The target was a DUF600 domain-containing protein from Eubacteriales.

Target sequence: MMNEAIYQNIYEELNKYLMPKWEKLVVYLEYGNASYSFSFFVKKGKEYIKCYDLLGVSEEALAQSFKKIEVFVSKERDKAKDKWSNMTMVVECDGTMHTDYDYTDLSEGTYQFKKMWKQKYLK

Starting minibinder sequence: SAAELVEEVKNDPSLGEVEHEFREPLEGANPNIDYDAVDRAYARLRAGMESDDPAVRRRAERQARQLRELVAEAEAQ

Co-folded model of the target and the binder:
């Protein structure tokens, strides 16, 4: 389990992308065999909006944010006895935060895992 | 090679488009492997395994196995 300050730091970095009346922020970070991947979704009303579809948000800005977050997440993950392969952080508009860790072996790709992940987290 | 297979998959009109994803190599990864391109190829192939065309499904399954083997070989070097 990572330091609680890490979750706050992730939120503070991504908060700049949140629009008025957002309801949930769902953050996904995964470590593969030799690479990592990062994305997030923002719930507003009935729909979840993927980070690349947010109005006024550039891919370059997202890449810089993701690289910044990965630096401090990797330091904390390196300390863990059992290294999770992916984490999902859910932030609600009332400030409630919850993080799930998953240890599924993702070294051969994530397509089927992410289909199930979307069903679980993007209801 | 893995790169050649990735390019073949990228250019296959029978395979659907995949969502844009952010993916970067970890420290110590083989710098000659384009992990974003590999990930996109896997996604296209996995979707192809669900195609209505049985020839597409069979080819996608074969190519996914080939890609896995080629990437593993490249990482072992």
């Amino acid at each position: 389990m990572m330091n609680e300050a890490i979750y706050q730091n992730i939120y503070e970095e991504l908060n700049k992308y949140l629009m008025p009346k957002w309801e949930k922020l769902v953050v996904y970070l995964e470590y593969g065999n030799a690479s990592y991947s990062f994305s997030f979704f923002v719930k507003k009303g009935k729909e979840y909006i993927k980070c690349y579809d947010l109005l006024g948000v550039s891919e370059e800005a997202l890449a810089q944010s993701f690289k910044k977050i990965e630096v401090f997440v990797s330091k904390e993950r390196d300390k863990a006895k059992d290294k999770w392969s992916n984490m999902t952080m859910v932030v609600e508009c009332d400030g409630t935060m919850h993080t799930d860790y998953d240890y599924t072996d993702l070294s051969e790709g994530t397509y089927q895992f992410k289909k199930m992940w979307k069903q679980k987290y993007l209801k | 090679s893995a790169a050649e297979l990735v390019e073949e998959v990228k250019n296959d009109p029978s395979l659907g488009e995949v969502e844009h994803e952010f993916r970067e190599p970890l420290e110590g990864a083989n710098p000659n492997i384009d992990y974003d391109a590999v990930d996109r190829a896997y996604a296209r192939l996995r979707a192809g395994m669900e195609s209505d065309d049985p020839a597409v499904r069979r080819r996608a399954e074969r190519q996914a196995r080939q890609l896995r083997e080629l990437v593993a070989e490249a990482e072992a070097q």

All structures and binding effects described here were computed rather than measured.

The first candidate, E19Y/E21W/A47F, had greatly impaired predicted binding relative to the starting design. Binder loop residues E19 and E21 had formed salt bridges with target lysines, E19 with K50 and K118, and E21 with K50 and K114. A47, in the binder's second helix, had rested against target Y111. The variant could not be placed reliably on the target. Losing the acidic side chains was a plausible cause, but the mutations were not separated.

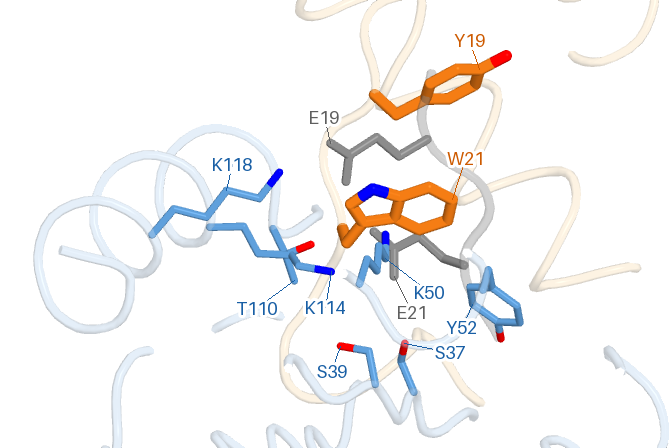
E21W and E19Y overlaid on the earlier design's pose, with old side chains in gray, new ones in orange and target residues, including K50, K114 and K118, in blue. The close-ups each come from a single predicted structure, whose polar contacts are dashed; a bond that most other predictions lack is treated as absent in the text.

Against the incumbent, still the starting design, H20L lost on predicted affinity. This loop histidine had touched target Y52 and E59 while its backbone hydrogen-bonded to target K50. Leucine may have suited those partly polar surroundings less well, though its placement was too uncertain to tell.

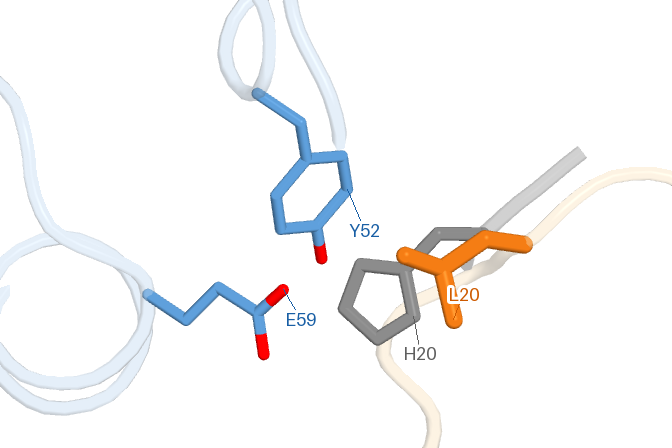
H20L beside target Y52 and E59.

E21W/R46I/R68I rendered the binder far less potent in the prediction. Besides removing the acid at 21, it replaced R46, which had contacted target Y111 and hydrogen-bonded to the backbone of target E108, and third-helix R68, a salt-bridge partner of E108. No dependable complex emerged. Hydrophobic side chains probably substituted poorly for these charged ones, but no single mutation could be blamed.

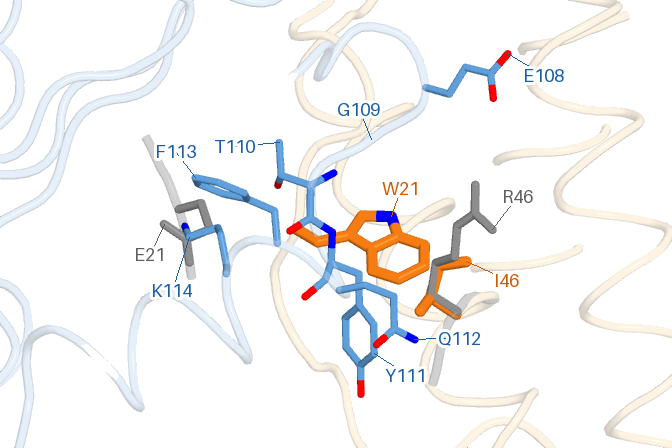
E21W and R46I overlaid on the earlier design's pose, with target E108 through K114.

With D39M, predicted binding was greatly improved. The aspartate, in the second helix, had made no lasting contact with the target, whereas methionine reached target S107. Binder Y42 also settled against target E108, and binder R46 gained contacts with target G109 and Q112, although some others, including the salt bridge from binder E21 to target K50, disappeared. A long, uncharged side chain apparently helped seat the helix on this target loop. The candidate became the incumbent.

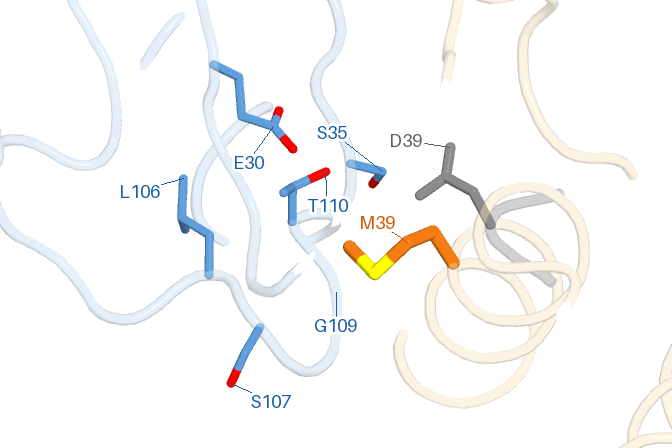
D39M near target L106, S107 and G109.

Against the new incumbent, E21L lost heavily on modelled affinity. The glutamate had been hydrogen-bonding to target S37, and the leucine variant had no trustworthy binding position. Leucine's side chain could neither supply that bond nor complement the nearby target lysines, a likely reason for the loss.

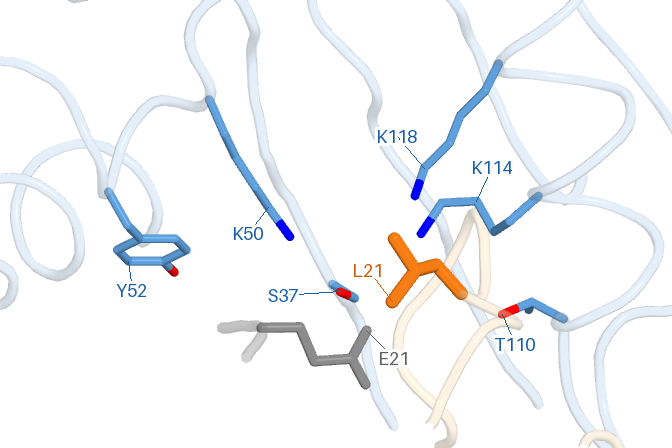
E21L overlaid on the earlier design's pose, near target S37, K50 and K114.

M39T was predicted to make the binder far less potent. Threonine lost methionine's contact with target S107 and found no steady replacement. Further along the helix, binder R46 parted from target G109, and binder E50 lost a hydrogen bond to target Q112. The short, branched side chain seemed to lack the necessary reach.

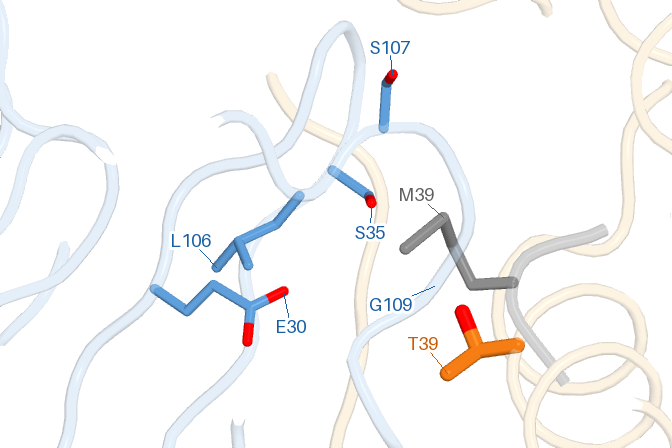
M39T with target L106, S107 and G109.

Binding-wise, the A43D candidate was predicted to be improved. Alanine, in the second helix, had only grazed target Y111. Aspartate hydrogen-bonded to the backbone of target T110 and Y111 and to the T110 side chain. Those residues begin a target helix, where free backbone NH groups tend to welcome a negative charge, so helix capping probably explained the gain. Binder V18 also met target Y111 and binder E21 regained target K50, while binder H20 largely withdrew. A43D was carried forward with D39M.

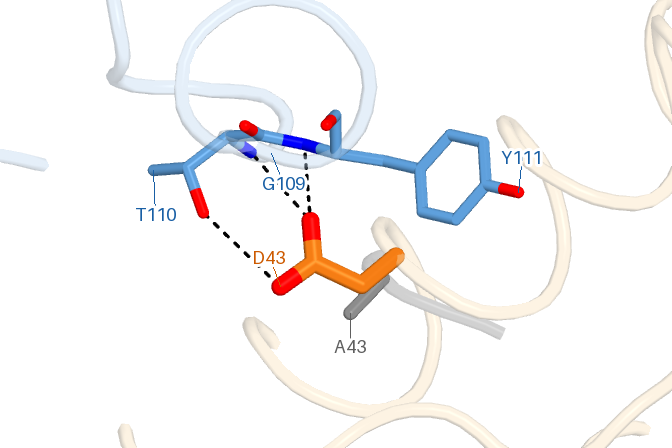
A43D beside target G109, T110 and Y111.

H20D/E21Q/Y35F lost to the incumbent by a wide margin on computed affinity. Binder H20 had only brushed target K50, binder Y35 had leaned on target A34, and binder E21 had paired with target K50 and K114. The variant's position was unresolved. Neutralizing residue 21 was a reasonable suspect, although the other mutations could have contributed.

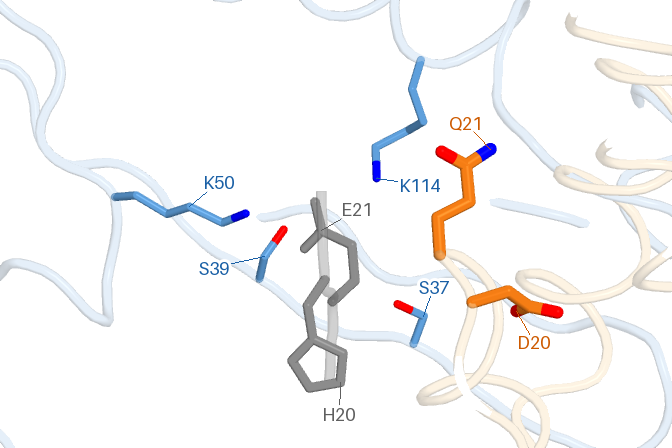
E21Q and H20D overlaid on the earlier design's pose, with target S37, S39, K50 and K114.

D43K/R46L/E50N left the modelled binder much less potent. Lysine at 43 lost the capping bonds, leucine at 46 kept target G109 but not the hydrogen bonds to Q112, and asparagine at 50 gave up target Q112 and the salt bridge to K115. Binder E21 lost its salt bridges too. Together, the mutations stripped away much of the second helix's polar attachment, which presumably drove the decline.

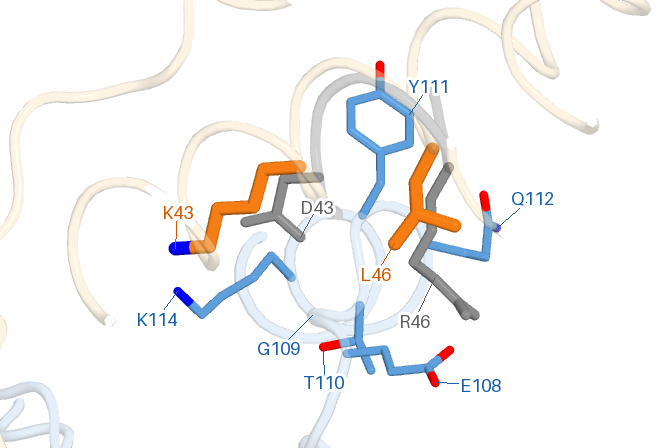
R46L and D43K with target E108 through Q112 and K114.

With F22R, predicted binding was essentially unchanged, and the incumbent stayed. The loop phenylalanine had nestled against target Y36, A63 and F66. Arginine exchanged that packing for a salt bridge to target E59 and kept the backbone hydrogen bond to target S37. Either the exchange was even or the ring had contributed little.

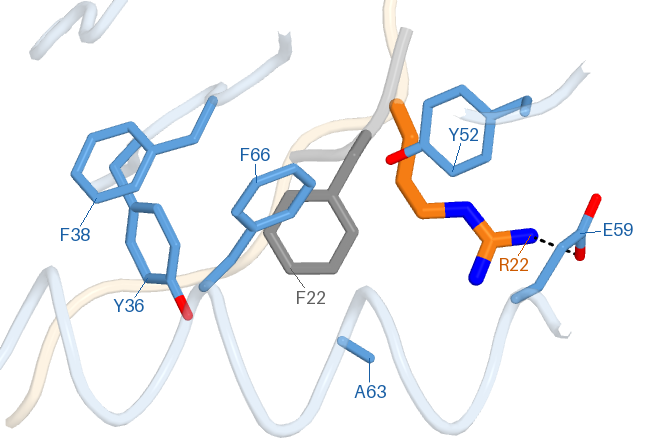
F22R among target Y36, E59, A63 and F66.

Y42S fell far behind the incumbent on predicted affinity. The tyrosine, in the second helix, had lain against target E108, whereas serine hydrogen-bonded to that residue's backbone. Binder V18 also lost touch with target Y111. The ring's broad surface appeared to be worth more than the new bond.

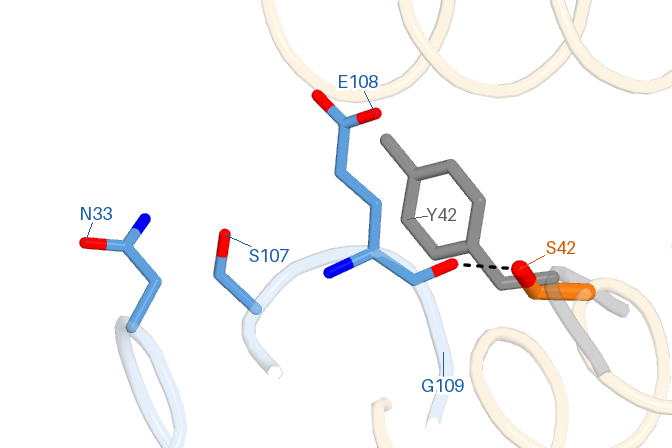
Y42S near target S107, E108 and G109.

A47L made the binder neither more nor less potent in the prediction and was not kept. Leucine lay against target Y111 just as alanine had, suggesting that there was room for extra bulk but little reward for it.

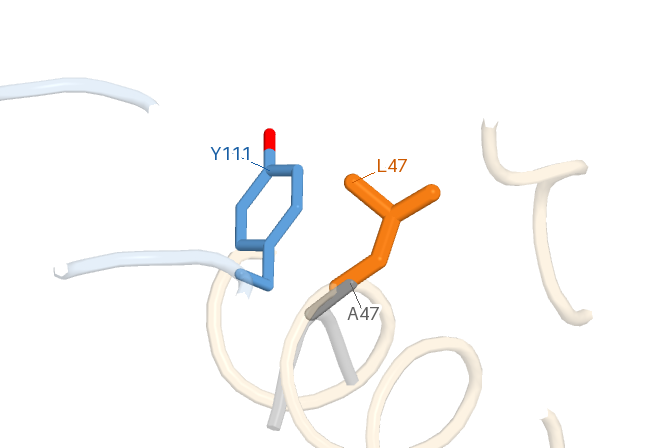
A47L beside target Y111.

Binding-wise, R46D was computed to be about unchanged, so the incumbent held. Arginine had touched target G109 and hydrogen-bonded to Q112. Aspartate still bonded to target Q112 and engaged the backbone of both Y111 and Q112. Tolerance of a charge reversal suggested that hydrogen bonding mattered more here than positive charge.

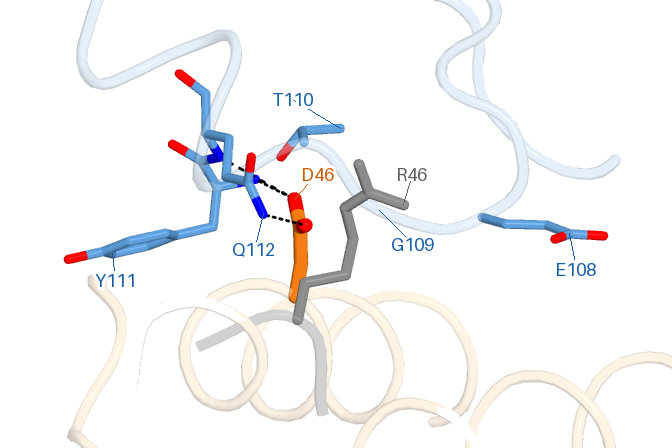
R46D with target E108 through Q112.

Against the incumbent, the reversion M39D lost heavily on predicted affinity. Methionine had by now been resting on target G109. Aspartate instead contacted target G32 and N33, hydrogen-bonding to the N33 backbone and to S35, while binder D43 lost its bond to the backbone of target Y111. The new polar contacts apparently could not replace methionine's support of the loop around target G109.

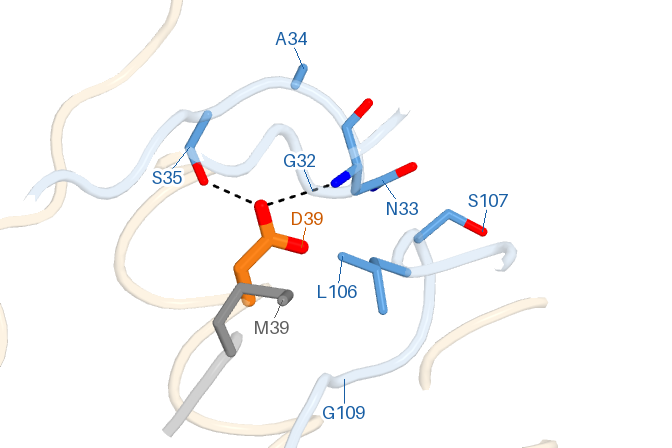
M39D among target G32, N33, S35 and G109.

E21D/L26R/R46Q rendered the binder more potent in the prediction. Aspartate at 21 preserved the salt bridges to target K50 and K114. Arginine at loop position 26 kept leucine's contacts with target Y31, A34 and S35, lost Y36, and added a salt bridge to D78, albeit near the like-charged R77. Glutamine at 46 hydrogen-bonded to the target backbone at E108, G109, Y111 and Q112. The gain could not be assigned to any one mutation, and all were carried into the new incumbent.

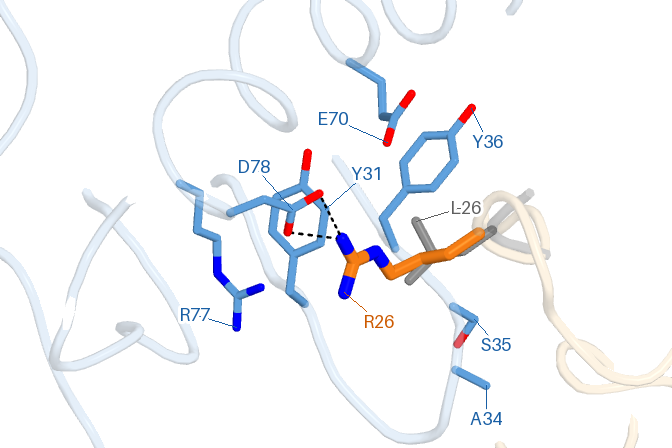
L26R near target Y31, A34, R77 and D78.

For E24N/M39I/Q46F, predicted binding was severely impaired. Asparagine at 24, in the binder's strand, kept the backbone pairing with target Y36 but lost target K67. Isoleucine at 39 retained target G109 but not N33. Phenylalanine at 46 lay against target E108 and Y111 without any of glutamine's hydrogen bonds. Losing that network was a plausible cause, though not separable from the other changes.

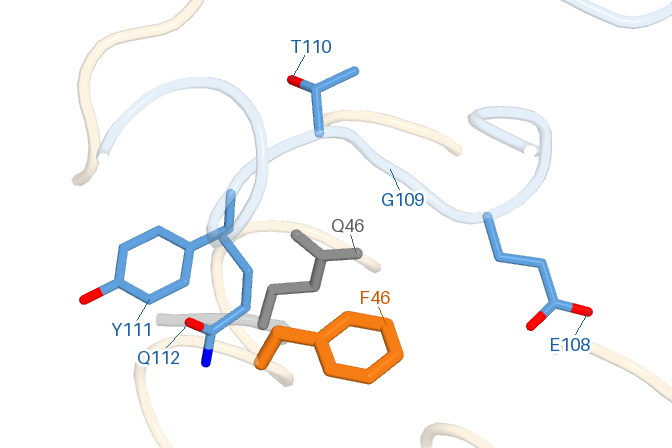
Q46F beside target E108 through Q112.

F22V roughly tied with the incumbent on modelled affinity and was not adopted. Valine gave up the ring's contacts with target Y36, A63, F66 and K67, touched Y52, and kept the backbone hydrogen bond to S37. Together with F22R, this suggested that the backbone at binder position 22 mattered more than its aromatic ring.

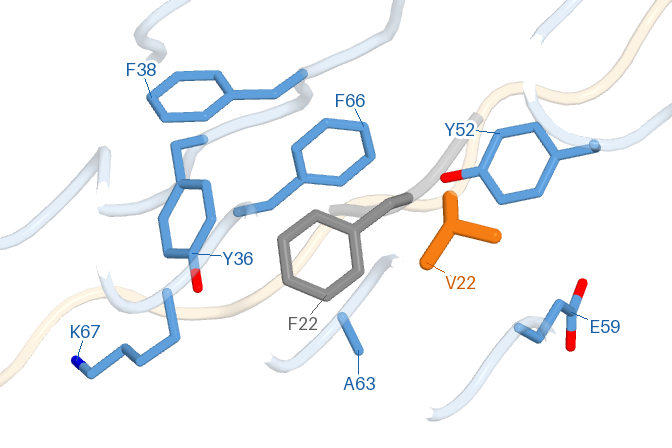
F22V among target Y36, Y52, A63 and F66.

R26M left the binder's predicted potency about where it was, and the incumbent remained. Methionine preserved the contacts with target Y31, A34 and S35, including the backbone pairing with A34. It shed both the salt bridge to target D78 and the like-charge encounter with R77, effects that may have cancelled.

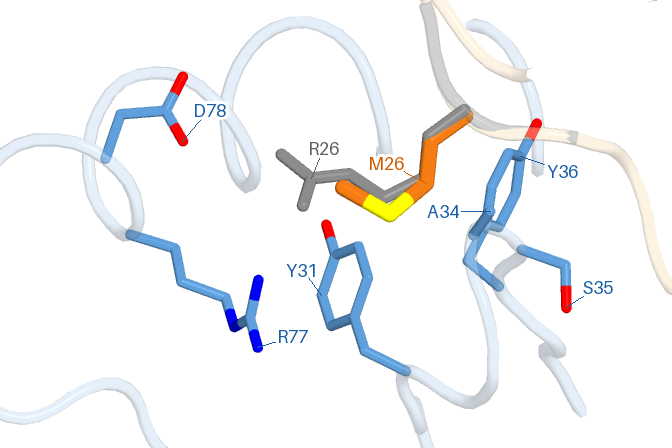
R26M with target Y31, A34, R77 and D78.

The best design overall was E21D/L26R/D39M/A43D/R46Q. It ranked far above the starting design in predicted binding, and its interface was modelled with confidence.

Final sequence: SAAELVEEVKNDPSLGEVEHDFREPREGANPNIDYDAVMRAYDRLQAGMESDDPAVRRRAERQARQLRELVAEAEAQ

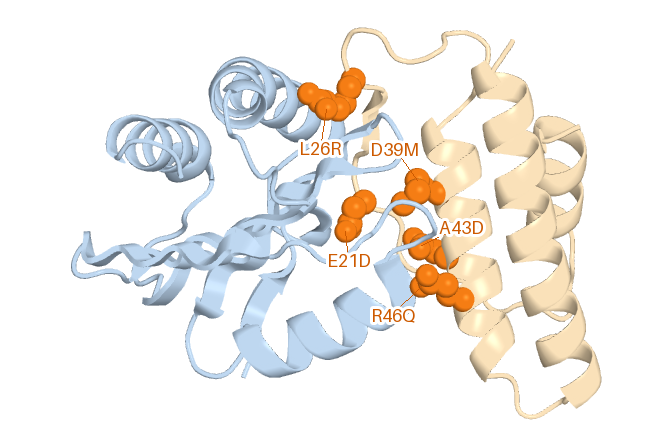
The whole final complex, with the target in pale blue, the binder in pale orange and side chains that differ from the start as orange spheres.

The predictions favored a binder whose second helix fitted closely against target residues S107 through Q112. The clearest evidence, from single mutations, supported a long, flexible methionine at binder position 39, tyrosine at 42 against target E108, and aspartate at 43 capping the target helix at T110 and Y111. Binder position 46 accepted hydrogen-bonding side chains of differing charge, with glutamine in the best design. In the binder's loop, the predictions favored glutamate or aspartate at 21, facing target K50 and K114.

The best design also retained backbone pairing from binder positions 24 and 26 to target Y36 and A34. Its salt bridges from binder E19 to target K50 and K118, R23 to target E30, E50 to target K115 and R68 to target E108 were never tested individually. Binder positions 22, 26 and 47 tolerated the single substitutions tried.

The predictions disfavored short polar residues at binder position 39, serine at 42, and leucine at 20 or 21. Combinations that removed the acid at 21, reversed the charge at 43 or put a hydrophobic residue at 46 also fared poorly, although their individual effects remained unresolved.